# Editing a nanobody against a cupin domain protein

The nanobody in this run covered a patch of strands, loops and a short helical stretch on a cupin domain-containing protein from Bacteroidota. The surface mixed acidic and basic side chains with a few hydrophobic ones. Every structure here was modelled, and each gain, loss or tie is an estimate from computation, not a measurement.

Target sequence: MSEIKSTDATPQRPDGERVLDASITEIDINAFIEKIKSESTWKDSDRNSMTIHKSEQLVVVLIGLHEGAEMKPHKAGGILSLQVLHGKIDFIAEDKKTTMKKGNMLVLHENIFHNVIALEESFLLLSIAKVKEAG

Starting nanobody: EVQLVESGGGLVQTGGSLRLSCTASGSLLDFLTMGWYRQVPGTQYELVAGIARSGHAFYEDSVKGRFTISRDNAKNTLYLQMNSLKPEDTGMYYCAGLIRETTQRSWGQGTQVTVSS

Folding the sequences together gives this model.
Amino acid sequence: MSEIKSTDATPQRPDGERVLDASITEIDINAFIEKIKSESTWKDSDRNSMTIHKSEQLVVVLIGLHEGAEMKPHKAGGILSLQVLHGKIDFIAEDKKTTMKKGNMLVLHENIFHNVIALEESFLLLSIAKVKEAG
Amino acid sequence: EVQLVESGGGLVQTGGSLRLSCTASGSLLDFLTMGWYRQVPGTQYELVAGIARSGHAFYEDSVKGRFTISRDNAKNTLYLQMNSLKPEDTGMYYCAGLIRETTQRSWGQGTQVTVSS
């Protein structure tokens, strides 16, 4: 059989679909990076991404960017953290540019527009803490 | 300051082909990416095709399989081969590059492509 079958993932199989909200989820980020690189989207686009956890309170996304890829200005519906796992990016928000490389991380309040430019092939870990609507 | 000059636009019938060229006054390797953008009258610019410094190419969905971006680094020239042209491909086509050192985009003057029914 030449195809990998897609089924609901179990907590300890990072190559399949994930159980996105199990009580304990172990995640092999490096395995997900290789999965991002293996997908046709990586070949056909300047980027690829994968949601590796999703619940009412928290979303975690792994993002791959080819050199020169630009994530156009957007805003998140929660407080986000962005960590550079590999590579180097320029992060642009509020008319300020911050260059970030492996080991760098930032935290951004909700509703702030931001843009990202990959200065080389880069992999980023994005977490969004969703904010409940205030009454 | 690198200059970009497009050529190769023109009038062509539906189903026809055109090849656009973009010649840079300096090295294409000075760009993180280069690409072709188009503007249909009354619309925003849209990326048609791009190519990274590494040679990785990517395309807007509506042109996949019909357009091919390529470059010749020795001639400092970027190309767009456009096949199976449709009237909706009509527009002004711009060459642009994201400058590696400054992360600012440099633009050409544009070349018109008109596809008749």

Residues are numbered sequentially along each chain, not by an antibody scheme. Target residues are always labelled as such, and all others belong to the nanobody.

At the start, L32 in CDR1 rested against target E67, G68 and L119, and T33 against target G68. In CDR2, R53 formed a salt bridge with target E67, H56 touched target K43 and hydrogen-bonded to target H66 and the S45 backbone, and F58 lay against target S45 and D46. In CDR3, T103 hydrogen-bonded to target K97 and touched target I117, while R105 paired with target E70.

Each candidate was made from, and compared with, the baseline, meaning the best design up to that point.

## F58R and T103R

With F58R and T103R, predicted affinity was essentially unchanged, and the baseline stayed. R58 kept the phenylalanine's contacts and added a salt bridge to target D46. R103 reached target D90 for another, but traded a hydrogen bond with target K97 for a position near that lysine's positive charge. Repulsion and the cost of stripping water from charged groups may have offset the new pairs.

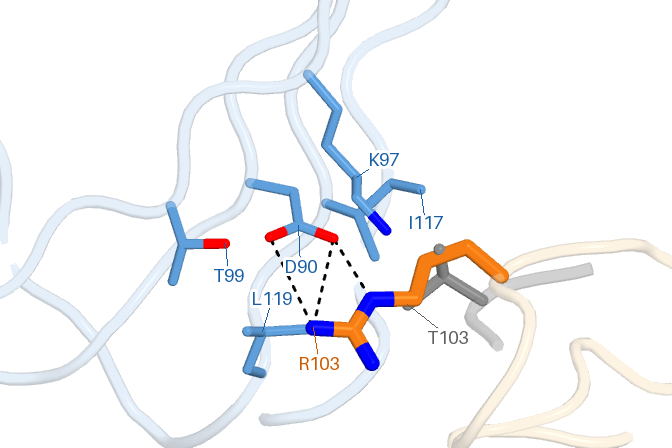
T103R beside target D90, K97, I117 and L119, with the old side chain gray, the new one orange and target residues blue. Throughout, dashed lines are the polar contacts of just the one model drawn; a bond that most other predictions lack is treated as absent in the text.

## H56Q and F58K

The candidate carrying H56Q and F58K was predicted to bind far worse. H56 had touched target K43, S45 and H66, and F58 target S45 and D46. No reliable binding arrangement emerged, so there were no new contacts to compare.

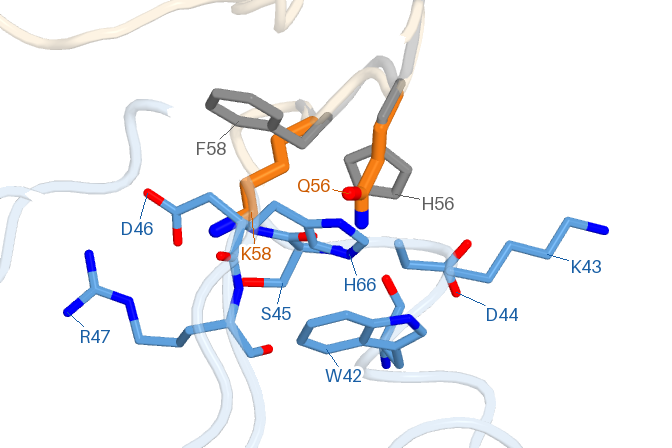
H56Q and F58K laid onto the baseline's pose, near target K43, S45, D46 and H66.

## H56Q and T103V

Pairing H56Q with T103V also ranked far worse, again without a dependable model of the complex. Valine lacks the hydroxyl that T103 could offer target K97. The shared edit, however, was H56Q, which suggested that flexible glutamine was a poor substitute for the histidine ring.

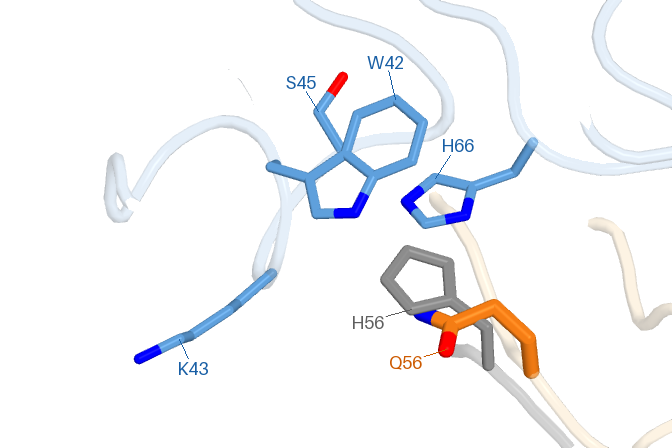
H56Q beside target W42, K43, S45 and H66.

## T33N and A52T

Predicted affinity rose with T33N and A52T, and this candidate became the baseline. In CDR1, N33 turned a simple contact with target G68 into a hydrogen bond to its backbone, which glycine leaves accessible because it has no side chain. In CDR2, A52 had only grazed target E67, whereas the larger T52 reached target D46. Either edit could have supplied the gain.

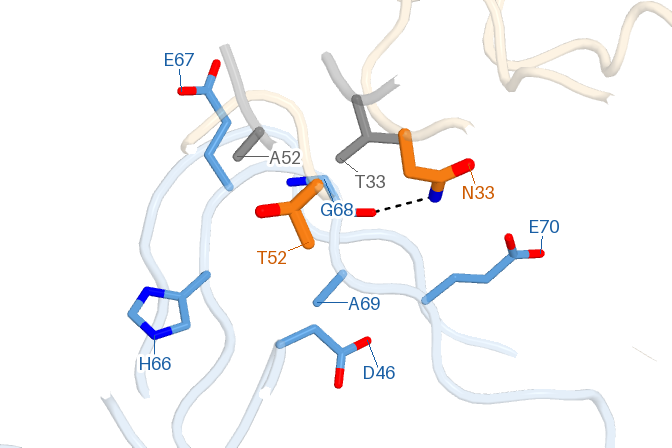
T33N and A52T with target D46, E67, G68 and E70.

## T52H and T102S

T52H with T102S was strongly disfavored by the calculation, and the nanobody's placement became uncertain. T102, in CDR3, had only brushed target K97, so little direct contact was at stake there. A plausible explanation was that histidine was too bulky for the space T52 occupied beside target D46.

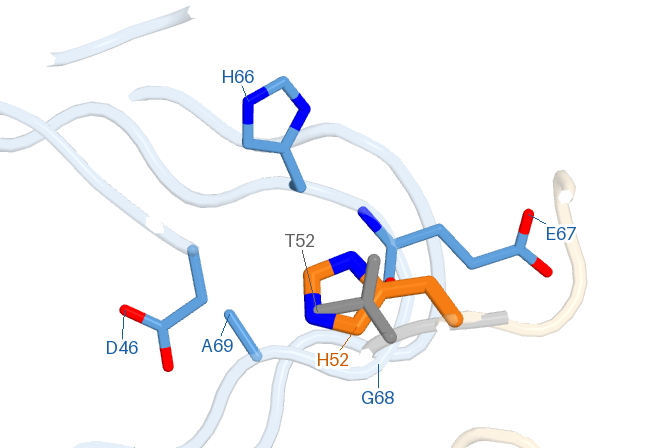
T52H near target D46, H66, E67 and G68.

## L32H and T103E

The L32H and T103E candidate was expected to be a weaker binder. E103 replaced the hydrogen bond to target K97 with a salt bridge, but the nanobody sat differently. H32 lay against target I92 and K97, away from the leucine's partners, target G68 and L119. The attractive charge pair apparently did not compensate for the rearrangement.

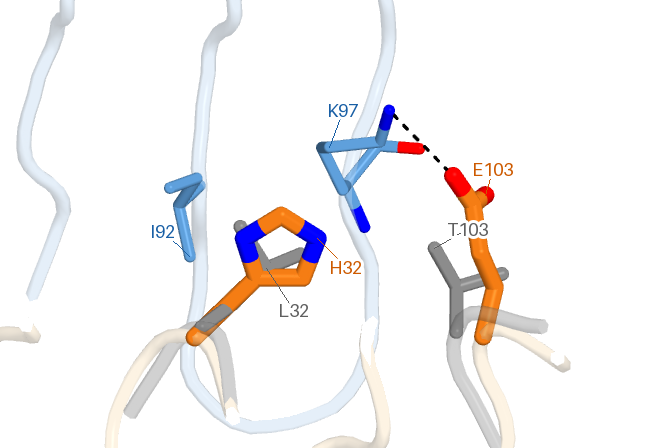
L32H and T103E near target I92 and K97, with the old binder laid onto the new pose.

## T52A, S54N and L98F

Together, T52A, S54N and L98F ranked far worse and gave no trustworthy pose. T52 had touched target D46, S54 in CDR2 had skimmed target H66 and E67, and L98 in CDR3 had leaned on target I117. Since the starting design tolerated alanine at 52, the larger side chains at 54 and 98 were the likelier causes.

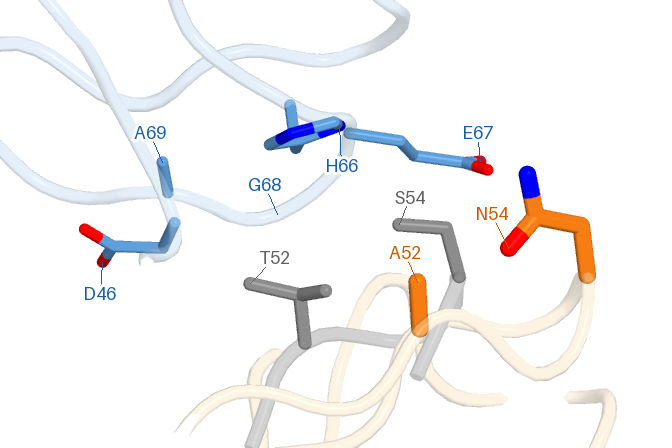
T52A and S54N beside target D46, H66, E67 and G68.

## L32Y and A57T

Predicted affinity fell with L32Y and A57T. Y32 hydrogen-bonded to target D90 and touched target I117 and L119, but gave up target G68. In CDR2, the faint contact at 57 moved from target D44, S45 and D46 to target K43. CDR3 also gained contacts, including a backbone hydrogen bond between R100 and target K97. These additions did not explain the decline, though leaving target G68 may have mattered.

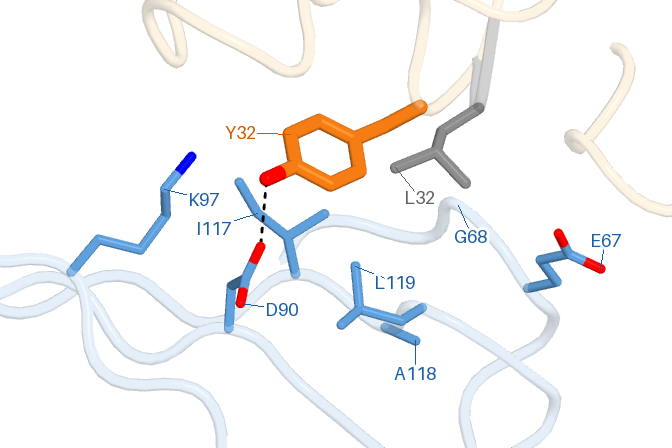
L32Y among target G68, D90, I117 and L119.

## L28I and N33T

The candidate with L28I and N33T was predicted to bind worse. Neither side chain at 28, in CDR1, made lasting contact with the target. T33 still touched target G68 but lost the backbone hydrogen bond, while L32 picked up target E67. This pointed to the value of N33, although an indirect effect of L28I remained possible.

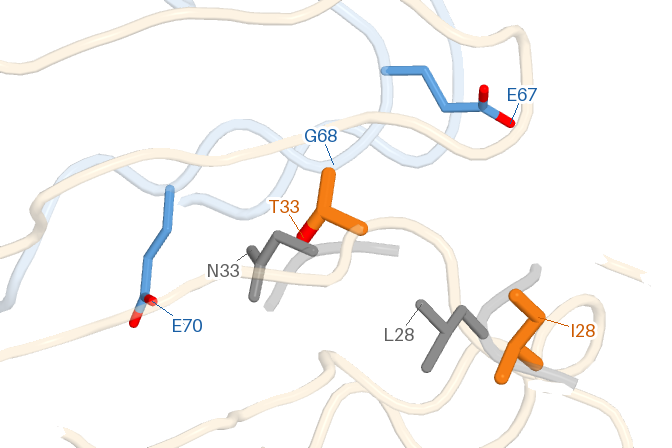
L28I and N33T shown with target E67, G68 and E70.

## L32R, S54V and H56D

Combining L32R, S54V and H56D lowered predicted affinity sharply and left the complex poorly defined. The edits put charges where L32 had met target G68 and L119 and where H56 had met target K43 and H66, and added a branched side chain at 54. Any of these could have upset the fit.

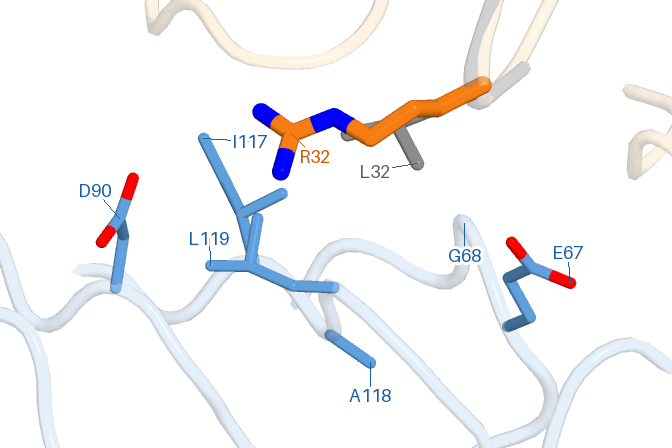
L32R laid onto the baseline's pose, near target E67, G68, I117 and L119.

## L32V, F58Y and L98T

L32V, F58Y and L98T produced what was expected to be a much weaker binder. The shorter V32 touched target I117 instead of G68 and L119, while T98 left target I117 to hydrogen-bond with target E70. Y58 spread from target D46 onto D44 and S45, and framework K64 gained a salt bridge to target D44. The added polar contacts seemed a poor exchange for the packing of both leucines.

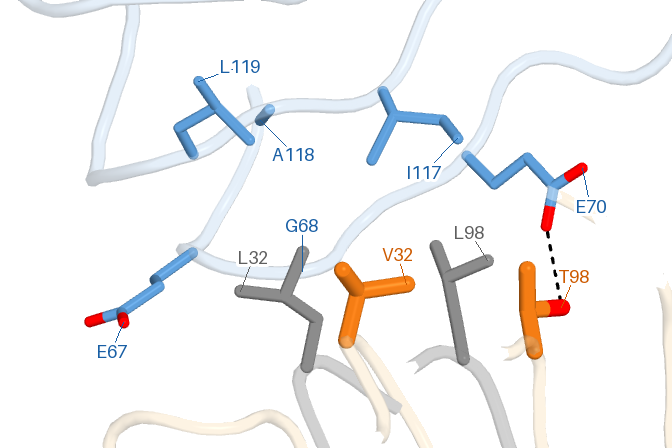
L32V and L98T with target G68, E70, I117 and L119.

## A57G, L98P and R105L

The calculation heavily disfavored A57G, L98P and R105L, finding no convincing way to seat the nanobody. A57 had made only marginal contact, but L98 had covered target I117, and leucine at 105 could not form the salt bridge to target E70. Glycine and proline may also have altered the loops, since one loosens a backbone and the other constrains it.

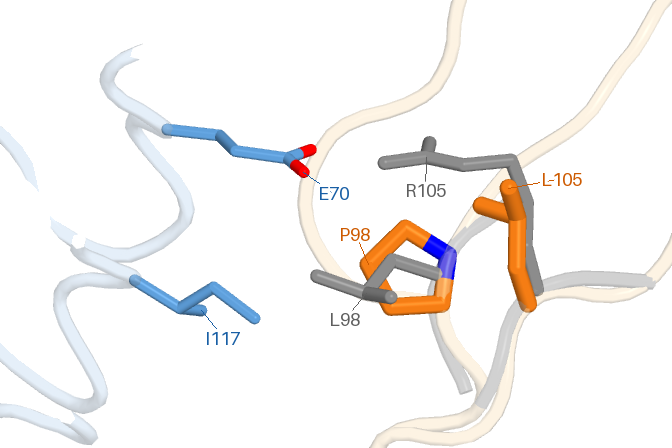
L98P and R105L laid onto the baseline's pose, beside target E70 and I117.

## S54D and L98Q

With S54D and L98Q, the candidate ranked far worse, and its position on the target was unresolved. Aspartate introduced a negative charge where S54 had been close to acidic target E67. Glutamine put a polar amide where L98 had met hydrophobic target I117. Both were plausible liabilities, and their effects could not be separated.

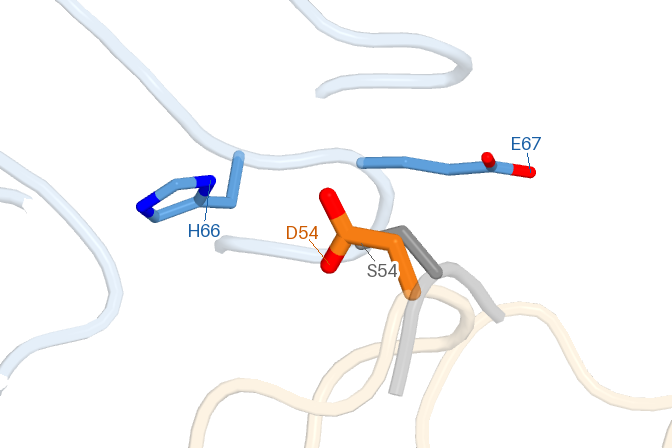
S54D next to target H66 and E67.

## F58K and R105Y

F58K and R105Y left predicted affinity about level, so the baseline was retained. K58 added a salt bridge to target D46 but approached the like charge of target R47. Y105 exchanged the salt bridge with target E70 for hydrogen bonds to target E70 and K72. Lysine at 58 was therefore tolerated here, strengthening the earlier suspicion of H56Q.

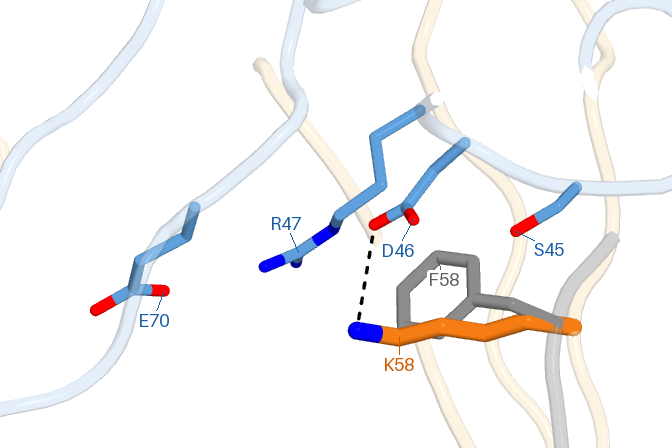
F58K with target S45, D46, R47 and E70.

## F58R and T103R with N33 and T52 in place

On this baseline, F58R and T103R were predicted to bind better, and both were carried forward. The arginines again formed salt bridges, R58 with target D46 and R103 with target D90, despite lying near target R47 and K97 respectively. R103 also touched target L119, N33 gained a hydrogen bond to target E70, and H56 reached target D46. The same edits had earlier been neutral, so their value appeared to depend on the residues at 33 and 52.

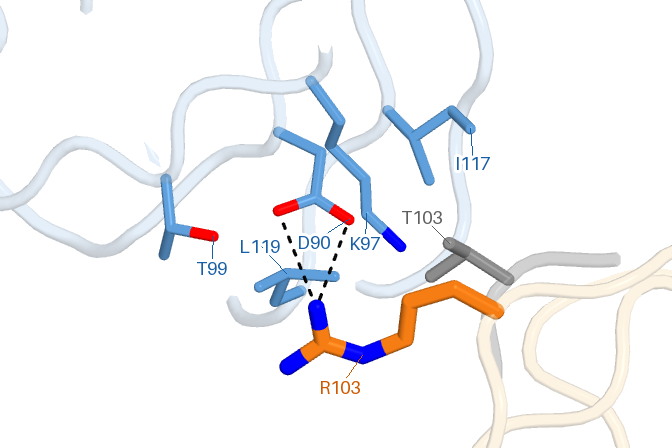
T103R among target D90, K97, I117 and L119.

## L29N, T52V and Q104E

The candidate with L29N, T52V and Q104E ranked better and became the baseline. T52 had touched target D46, G68 and A69, whereas V52, similar in size but nonpolar, settled against target E67 and G68. Positions 29 in CDR1 and 104 in CDR3 had no persistent target contact before or after. Valine offered the most direct explanation, but the other edits may have affected loop shape or overall charge.

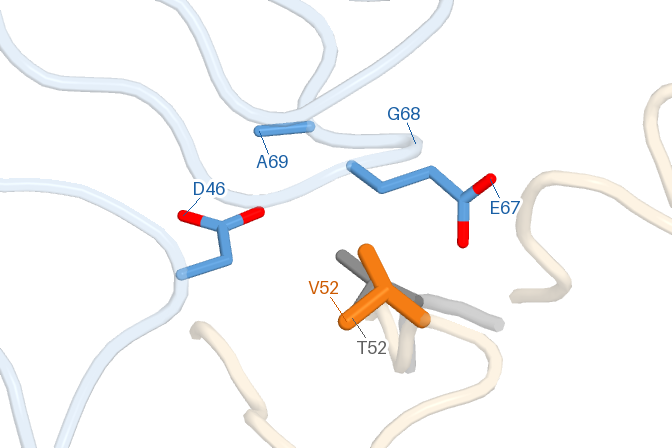
T52V beside target D46, E67, G68 and A69.

## L32I and R105F

Predicted affinity fell steeply with L32I and R105F. I32 kept target G68 but lost target E67 and L119. F105 scarcely reached target E70, and N33 lost its hydrogen bond to that glutamate too. Elsewhere, R100 paired with target E67, framework L47 touched target K72, and R103 neared positively charged target K88. Unlike tyrosine, phenylalanine has no hydroxyl to offer target E70, which may have compounded the lost packing at 32.

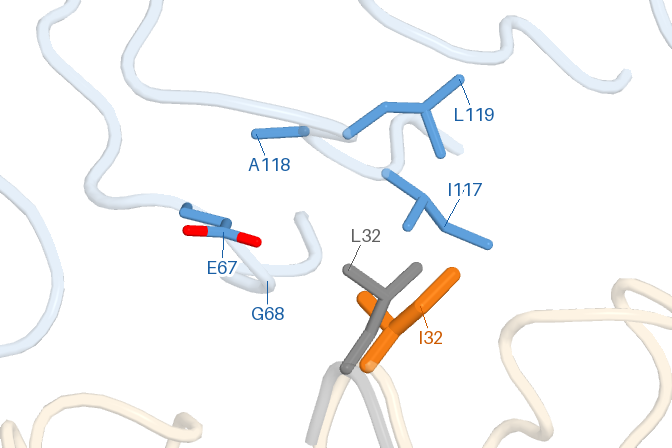
L32I near target E67, G68 and L119.

## L32Y and N33G

L32Y with N33G was predicted to bind much worse. Y32 retained target G68 and L119 but lost target E67, while G33 gave up the hydrogen bonds to target E70 and the G68 backbone. H56 and R58 gained bonds to the backbones of target K43 and E70 respectively, and R58 paired with target D46. These apparently could not make up for the changes in CDR1.

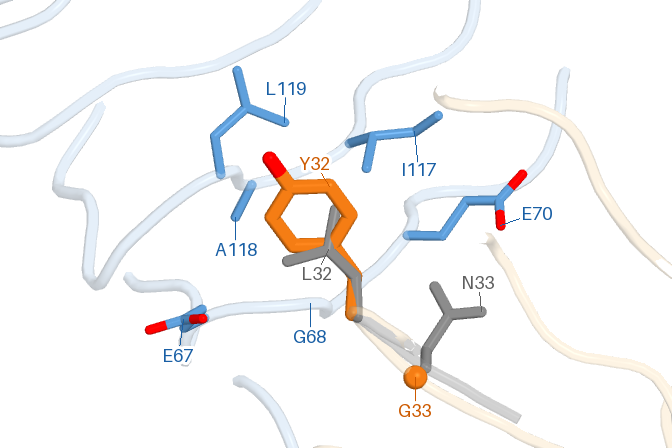
L32Y and N33G with target E67, G68, E70 and L119.

## The resulting design

The best design carried L29N, T33N, A52V, F58R, T103R and Q104E. It ranked far better than the start, and its interface was modelled with confidence.

Final nanobody: EVQLVESGGGLVQTGGSLRLSCTASGSLNDFLNMGWYRQVPGTQYELVAGIVRSGHARYEDSVKGRFTISRDNAKNTLYLQMNSLKPEDTGMYYCAGLIRETRERSWGQGTQVTVSS

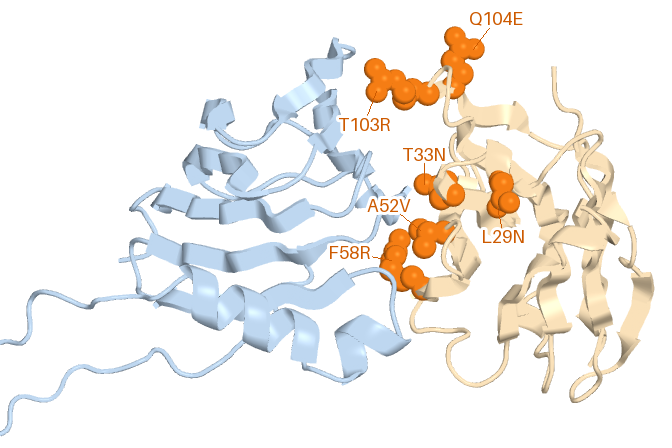
The whole final complex, with the target pale blue, the nanobody pale orange and side chains that differ from the start as orange spheres.

## What this target wants from a binder

The predictions favored close packing around target E67, G68 and L119, with leucine at 32 and a compact side chain such as valine at 52. They favored asparagine at 33, bonding to target E70 and the G68 backbone, histidine at 56 against target K43, S45, D46 and H66, and leucine at 98 on target I117.

Arginines faced the surrounding acidic residues, with R53 pairing with target E67, R103 with target D90 and R105 with target E70. R58 lay against target D46 and R47, although its salt bridge was absent from the final model. A hydrogen-bonding tyrosine at 105 was tolerated alongside F58K.

The calculation disfavored every candidate that replaced L32, S54, H56 or L98, put histidine at 52, or removed the polar group at 33 or 105. Because edits always came in combination, these are patterns rather than isolated effects. Overall, the predictions favored adding polar contacts while preserving the existing packing.